# Tuning a minibinder against a LytTR domain protein

The starting design is a 72-residue helical minibinder that rests mainly its third helix against the strands and loops of its target, a LytTR family transcriptional regulator DNA-binding domain-containing protein from a Chloroflexota bacterium.

Target: MKLDKFVVKPEPGKGVFLDLREIYYIEAEGDDCLFRTARKRRYRHIEPLNEVEARLPSPPFFRIHRSYIVNLNRARELRARGERDSEIKLDPPVNKVLPVSRTAYTELRKLLGI

Starting design: NENTRILNEAEREAYVEKLIKKYSKRLDTPELKAALRARVIQLVEGALAAGMEATKRELRDLAQAALFDVRP

Computed backbone of the complex, before any changes:
Amino acid sequence: MKLDKFVVKPEPGKGVFLDLREIYYIEAEGDDCLFRTARKRRYRHIEPLNEVEARLPSPPFFRIHRSYIVNLNRARELRARGERDSEIKLDPPVNKVLPVSRTAYTELRKLLGI
Amino acid sequence: NENTRILNEAEREAYVEKLIKKYSKRLDTPELKAALRARVIQLVEGALAAGMEATKRELRDLAQAALFDVRP
């Protein structure tokens, strides 16, 4: 069975079901990570970002930086600024601007055919 | 935590003004500074209408997005 949700675990024994479409981005925080939605800035999850990356569908989830996974279905604008300064802006109301690593930018362009 | 505390209206307005002044220093013309101010206000109002919490951390993210939108 395919579940269209990710179970965020802020502590052992507790799970919060997030619809994948509600997730804008995920940020590393030490050995944990934080899921961002439009209403709640942070859902803490007790696994590191690399473990989360392995369990999310790709696409639309994409590791853009050592510290960030983005949901490309919530991306608004991808902008290259100089040779090494790429950024992605997310949809309203979040509007977050996140850095895109050089390697991730190359892979992202290939994925998107641009 | 001071960055995650929800601000009342007066605190929010004061902090937004501080952010506008801070980021305006990165812009070269009065026209760009005015565009930044307008965009920050627009994004903050949109976020509040969407039910987002008015914390310092949230407001900083929106001000950075506004700068992204207006810088050449």

On helix 3, binder F68 lies against target E77, R79, E87, K89 and V97, while binder E58, D61 and D69 form salt bridges with target R36, K96 and K89, respectively. Binder A50 and M52 cover target P93.

However plausible, all structures and binding effects here are computed, not measured. Each round changes the template, meaning the best binder so far.

## Round 1

Binder L43 grazes target N95, R57 leans on target R42, and D69 and R71 pair with target K89 and E87. True or false: the L43A, R57K, D69S, R71A variant binds less tightly than the template.

True, predicted binding is weaker. No reliable pose emerges, perhaps because salt bridges are removed.

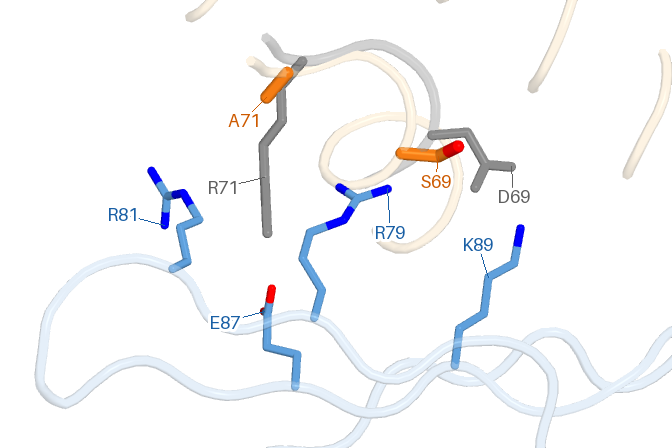
R71A and D69S overlaid on the template's pose, with old side chains gray, new ones orange, and target R79, R81, E87 and K89 blue. These views use one predicted model apiece and draw its polar contacts as dashes; the text goes by what most predictions agree on, which may be fewer bonds.

## Round 2

Binder R39 sits near target K89, M52 covers target P93, and E58 and R71 pair with target R36 and E87. Should you prioritize a variant with R39K, M52T, E58Q and R71A?

No, predicted binding falls sharply. The binder's placement is uncertain, and neutralizing E58 is one possible cause.

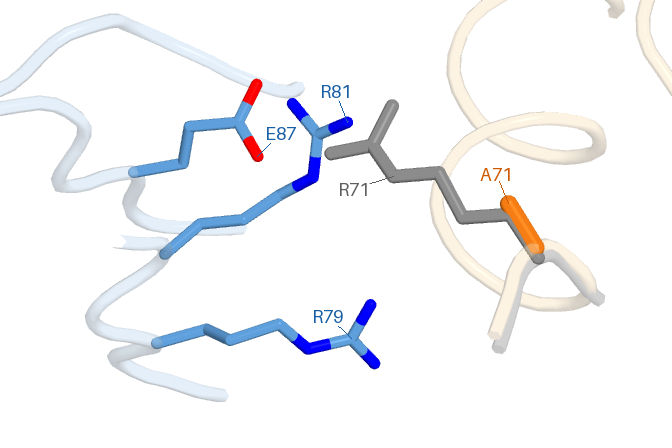
R71A overlaid on the template's pose, beside target R79, R81 and E87.

## Round 3

Binder L43 grazes target N95, E58 pairs with target R36, and the terminal P72 has no lasting contact. Would L43N, E58D and P72Q hurt the binder's grip?

No, binding is expected to hold about steady, and the template stays. The shorter D58 still reaches target R36, N43 still grazes target N95, and Q72 only brushes target E77 and R79, which may be why little shifts.

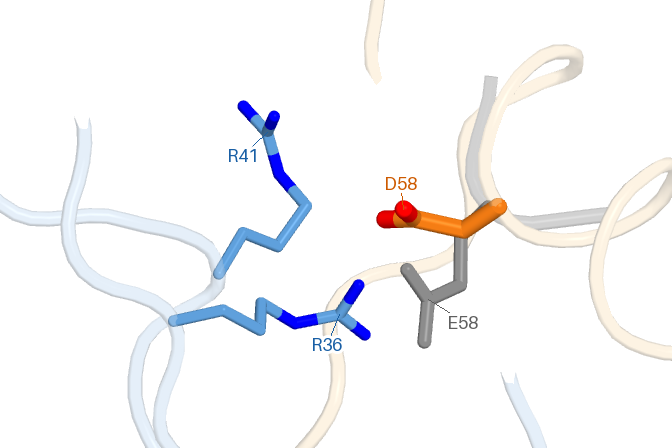
E58D with target R36 and R41.

## Round 4

Along helix 3, R57, E58 and D61 meet target R42, R36 and K96, while F68 lies across the target's strands. Do R57N, E58D, D61S and F68Q give better affinity?

No, predicted affinity is far poorer. The pose is unresolved, but losing both an aromatic ring and D61's charge could plausibly loosen the helix.

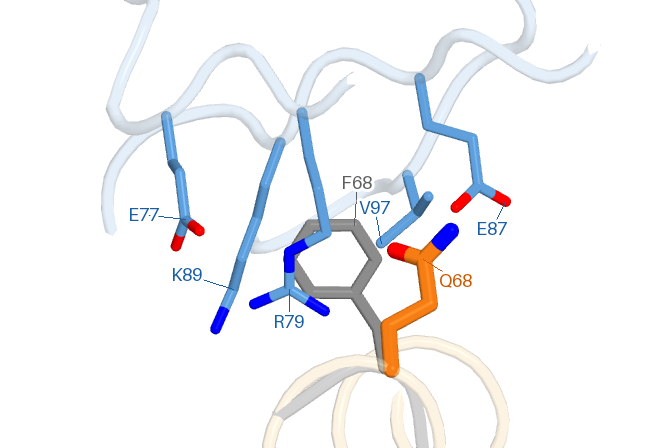
F68Q overlaid on the template's pose, among target E77, R79, E87, K89 and V97.

## Round 5

On helix 2, A47 skims target P93, while F68 and D69 on helix 3 both meet target K89. Are A47I, F68T and D69W likely to strengthen binding?

No, they are predicted to weaken it greatly. No dependable pose results. Threonine probably cannot cover the surface that phenylalanine does, and tryptophan cannot form a salt bridge.

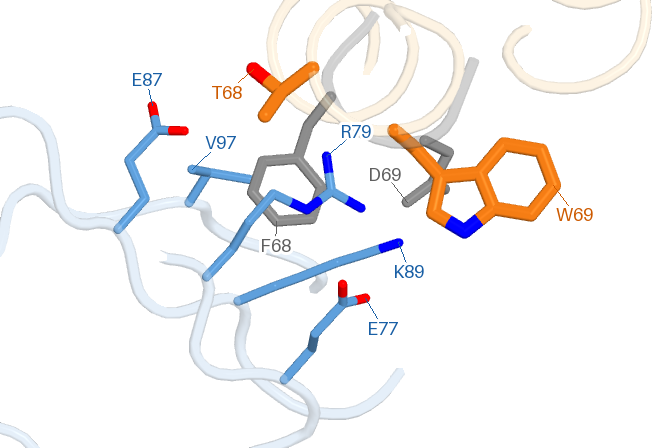
F68T and D69W overlaid on the template's pose, with target E77, R79, E87, K89 and V97.

## Round 6

Binder A50 rests on target P93, A47 and L62 brush the same loop, and D69 pairs with target K89. True or false: A47V, A50G, L62V and D69N together loosen binding.

True, modelled binding is much looser. The contacts cannot be trusted, though lost charge at position 69 and lost packing at 50 are reasonable suspects.

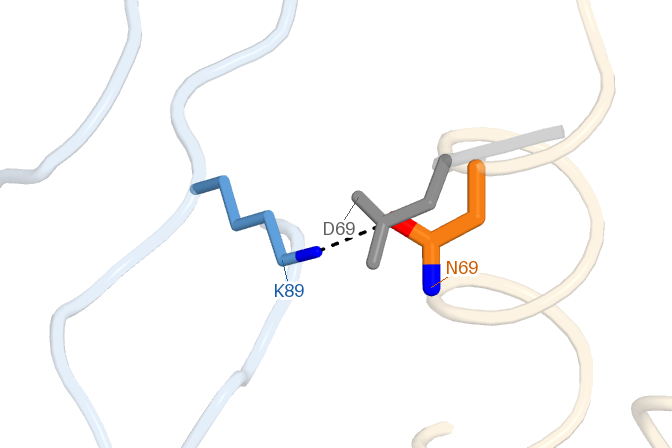
D69N with target K89.

## Round 7

At the end of helix 3, R71 pairs with target E87 but lies near the like charges of target R79 and R81. Does R71D deserve priority?

No, predicted binding drops steeply. The binder finds no convincing position. An acid might seem to suit those arginines, but it may be repelled by target E87.

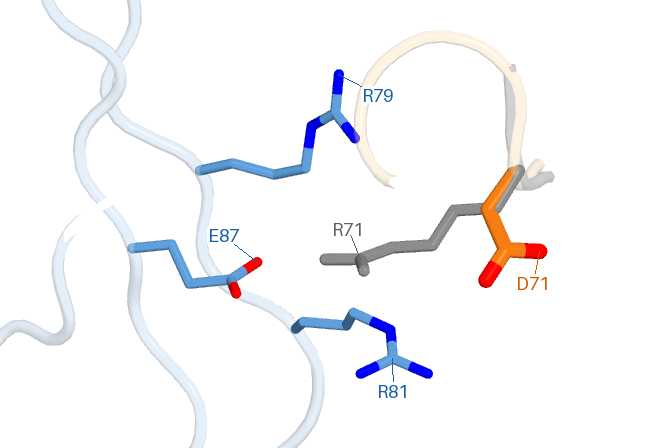
R71D overlaid on the template's pose, near target R79, R81 and E87.

## Round 8

Binder L43 and A65 touch target N95, E58 pairs with target R36, and R71 sits among target R79, R81 and E87. Would L43N, E58D, A65G and R71Q hurt the grip?

No, they are predicted to improve it, and this variant becomes the template. D58 now bridges target R36 and R42, while G65 and Q71 make backbone hydrogen bonds with target K89 and R79, respectively. Neutral glutamine plausibly avoids repulsion from either charge in its mixed surroundings. L43N and E58D brought no gain in round 3, which points toward A65G or R71Q without isolating either.

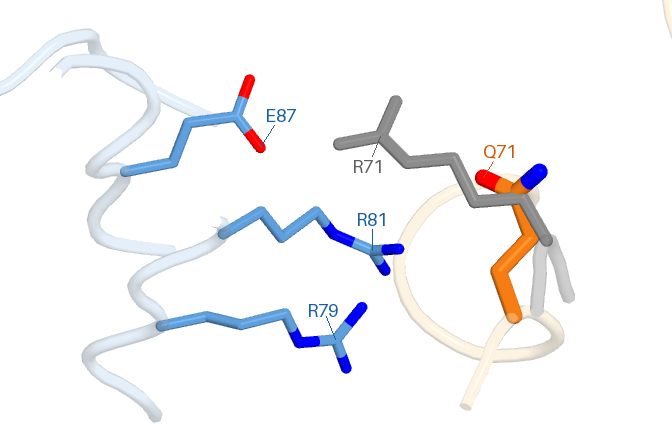
R71Q with target R79, R81 and E87.

## Round 9

Binder D58 pairs with both target R36 and R42. Does D58A give better affinity than the template has?

No, computed affinity is much poorer. No clear pose remains, suggesting that these arginines need a partner that alanine's methyl group cannot supply.

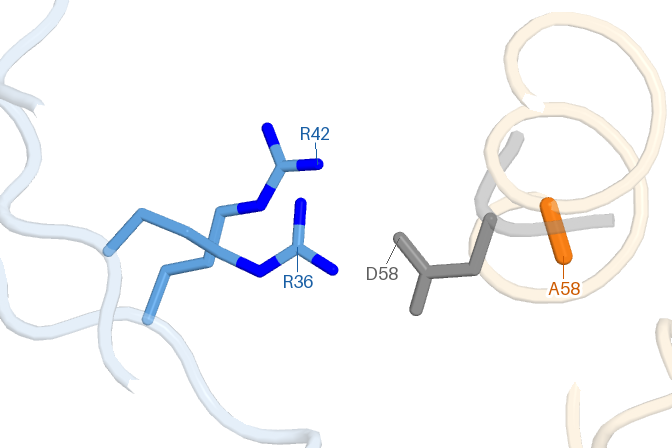
D58A with target R36 and R42.

## Round 10

Binder N3 and L59 make no stable target contact, M52 brushes target R36 and K40, and G65 hydrogen-bonds to target K89. Are N3E, M52F, L59V and G65A likely to strengthen binding?

No, a large loss is predicted. The pose is uncertain and offers no explanation. Alanine at 65 fits the starting design, so that reversal may not be the whole cause.

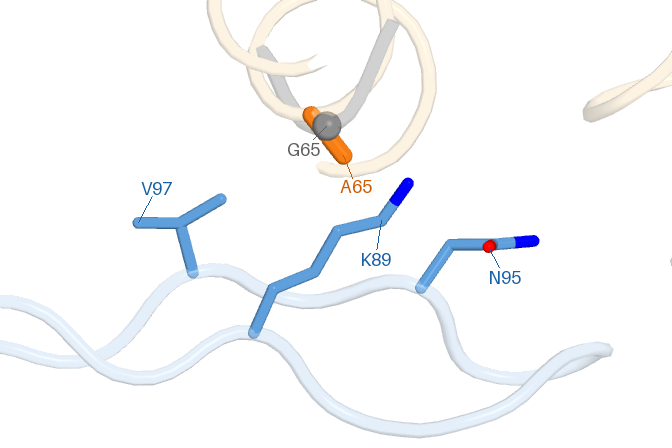
G65A overlaid on the template's pose, near target K89, N95 and V97.

## Round 11

Binder D58 still faces target R36 and R42. True or false: the D58N variant binds less tightly than the template.

True, and by a wide predicted margin. The binder cannot be placed reliably. Asparagine keeps roughly aspartate's shape, so negative charge is probably what matters here.

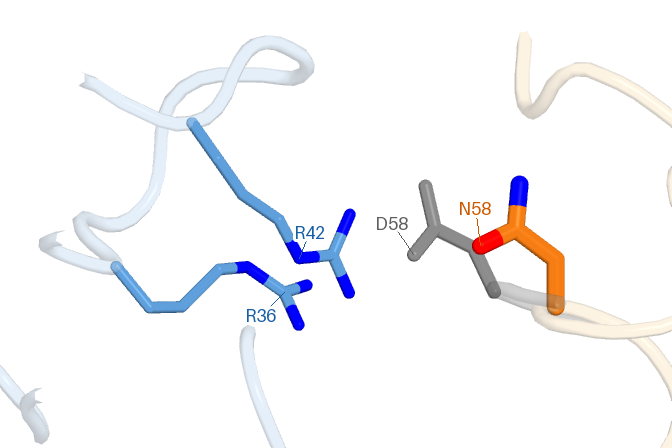
D58N with target R36 and R42.

## Round 12

Binder A38 on helix 2 and T55 in a loop have no regular target partner, while P72 makes a backbone hydrogen bond with target R81. Should you prioritize A38V, T55G and P72Q together?

Yes, predicted binding rises, and all three enter the template. V38 and G55 remain out of steady contact, Q72 just brushes target R79, and N43 settles against target N95. These contacts explain little, though the binder's own shape may have adjusted.

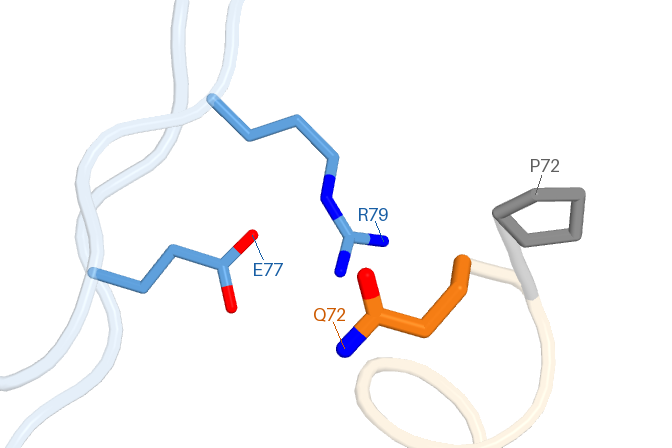
P72Q with target E77 and R79.

## Round 13

Binder G46 and Q64 skim target P93 and V97, E53 bonds backbone to backbone with target K40, and D69 pairs with target K89. Would G46I, E53Q, Q64Y and D69E hurt the grip?

Yes, modelled binding weakens severely. With no trustworthy pose, crowding by the larger side chains is only a guess.

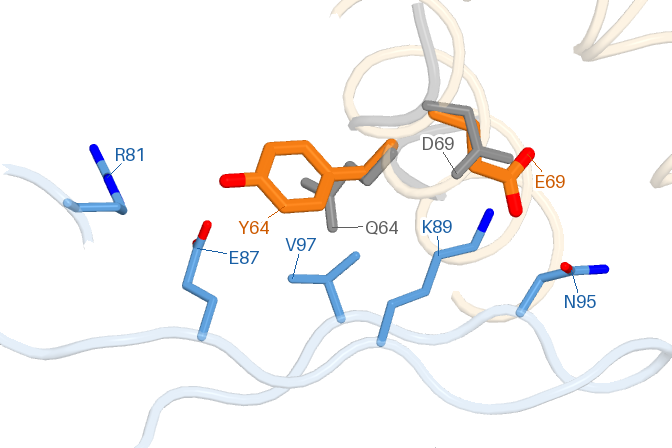
Q64Y and D69E overlaid on the template's pose, with target R81, E87, K89, N95 and V97.

## Round 14

Binder A47 grazes target P93, R57 pairs with target E27, D58 with target R36 and R42, and D69 with target K89. Do A47S, R57M, D58E and D69G improve affinity?

No, expected affinity is far lower, and the pose is unsettled. Glutamate at 58 is tolerated in the starting design, so the charges lost at 57 and 69 seem likelier causes.

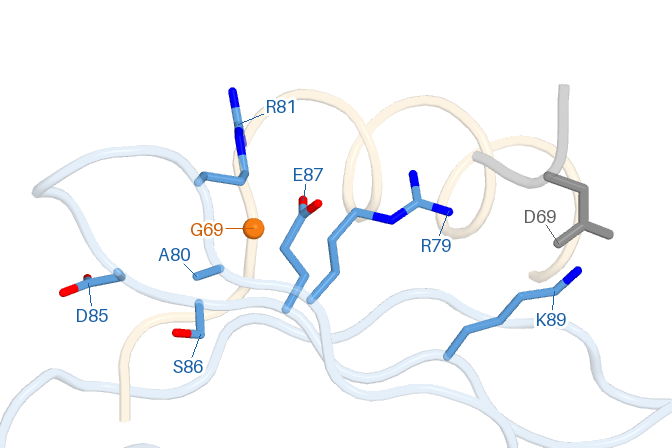
D69G overlaid on the template's pose, near target R79, R81, E87 and K89.

## Round 15

Binder A54, in the loop before helix 3, has no persistent contact with the target. Is A54L likely to strengthen binding?

Yes, a gain is predicted, and the change joins the template. L54 makes no steady contact either, but its neighbour E53 gains a salt bridge with target R41, and F68 regains packing against target E87 that it lost in round 8. Leucine may act indirectly by steadying the loop.

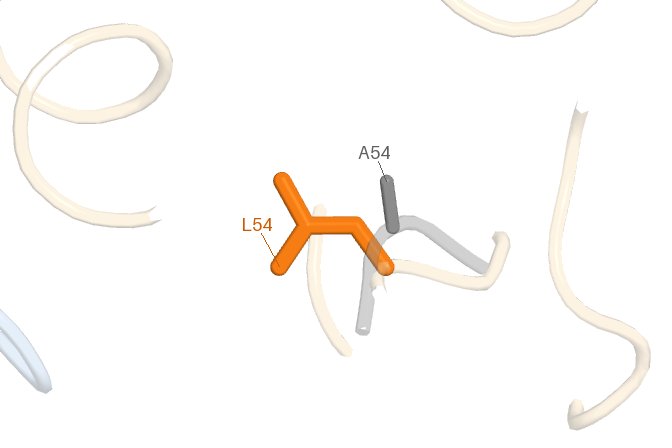
A54L, with no target residue close enough to draw.

## Round 16

Binder N43 rests on target N95, M52 covers target A38 and P93, R57 pairs with target E27, and Q72 brushes target E77 and R79. True or false: N43D, M52F, R57G and Q72R together weaken binding.

True, predicted binding is far weaker. D43 and F52 only skim the target, G57 loses contact, and E53 loses its bonds to target K40 and R41. R72 pairs with target E77 but sits near the like charge of target R79, apparently too little compensation.

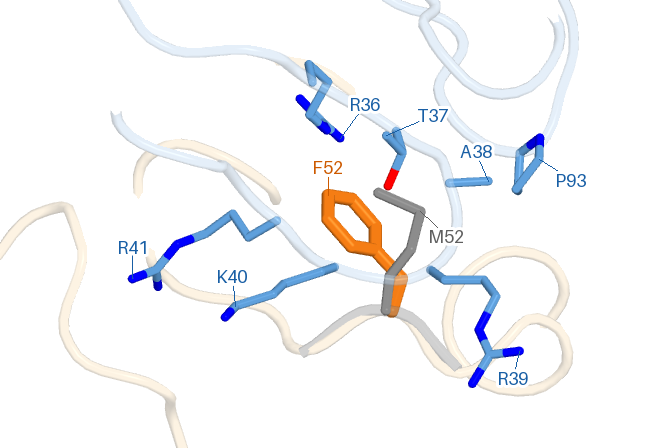
M52F with target R36, T37, A38, R39, K40, R41 and P93.

## What this target wants

The best design comes from round 15 and is predicted to bind far better than the start, with a confidently modelled interface. It carries A38V, L43N, A54L, T55G, E58D, A65G, R71Q and P72Q.

Final design: NENTRILNEAEREAYVEKLIKKYSKRLDTPELKAALRVRVIQNVEGALAAGMELGKRDLRDLAQGALFDVQQ

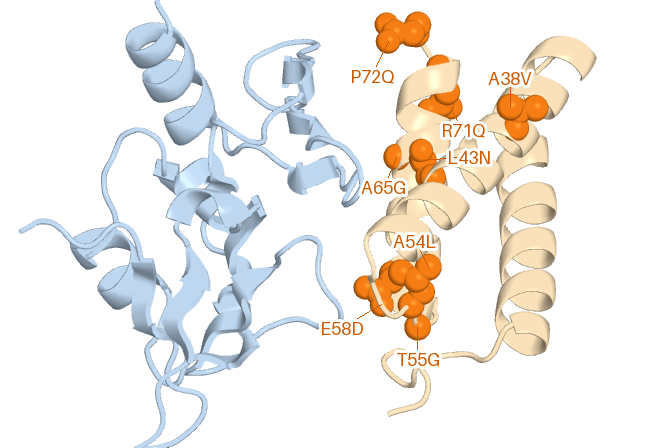
The final complex, with the target pale blue, the binder pale orange, and side chains that differ from the start as orange spheres.

The predictions most clearly favor an acid at binder position 58, facing target R36 and R42, and leucine over alanine at 54, beside the E53 that holds target K40 and R41. At binder position 71, they accommodate neutral glutamine and disfavor aspartate.

On weaker evidence from grouped changes, they favor keeping aromatic F68 on the target's strands, acidic D61 and D69 opposite target K96 and K89, and basic R57 opposite target E27. Small A50 and flexible M52 cover target P93, and polar N43 rests on target N95. Avoid neutralizing the binder's acids on helix 3, replacing F68 with a smaller polar residue, or judging a charge change by only some of its neighbours.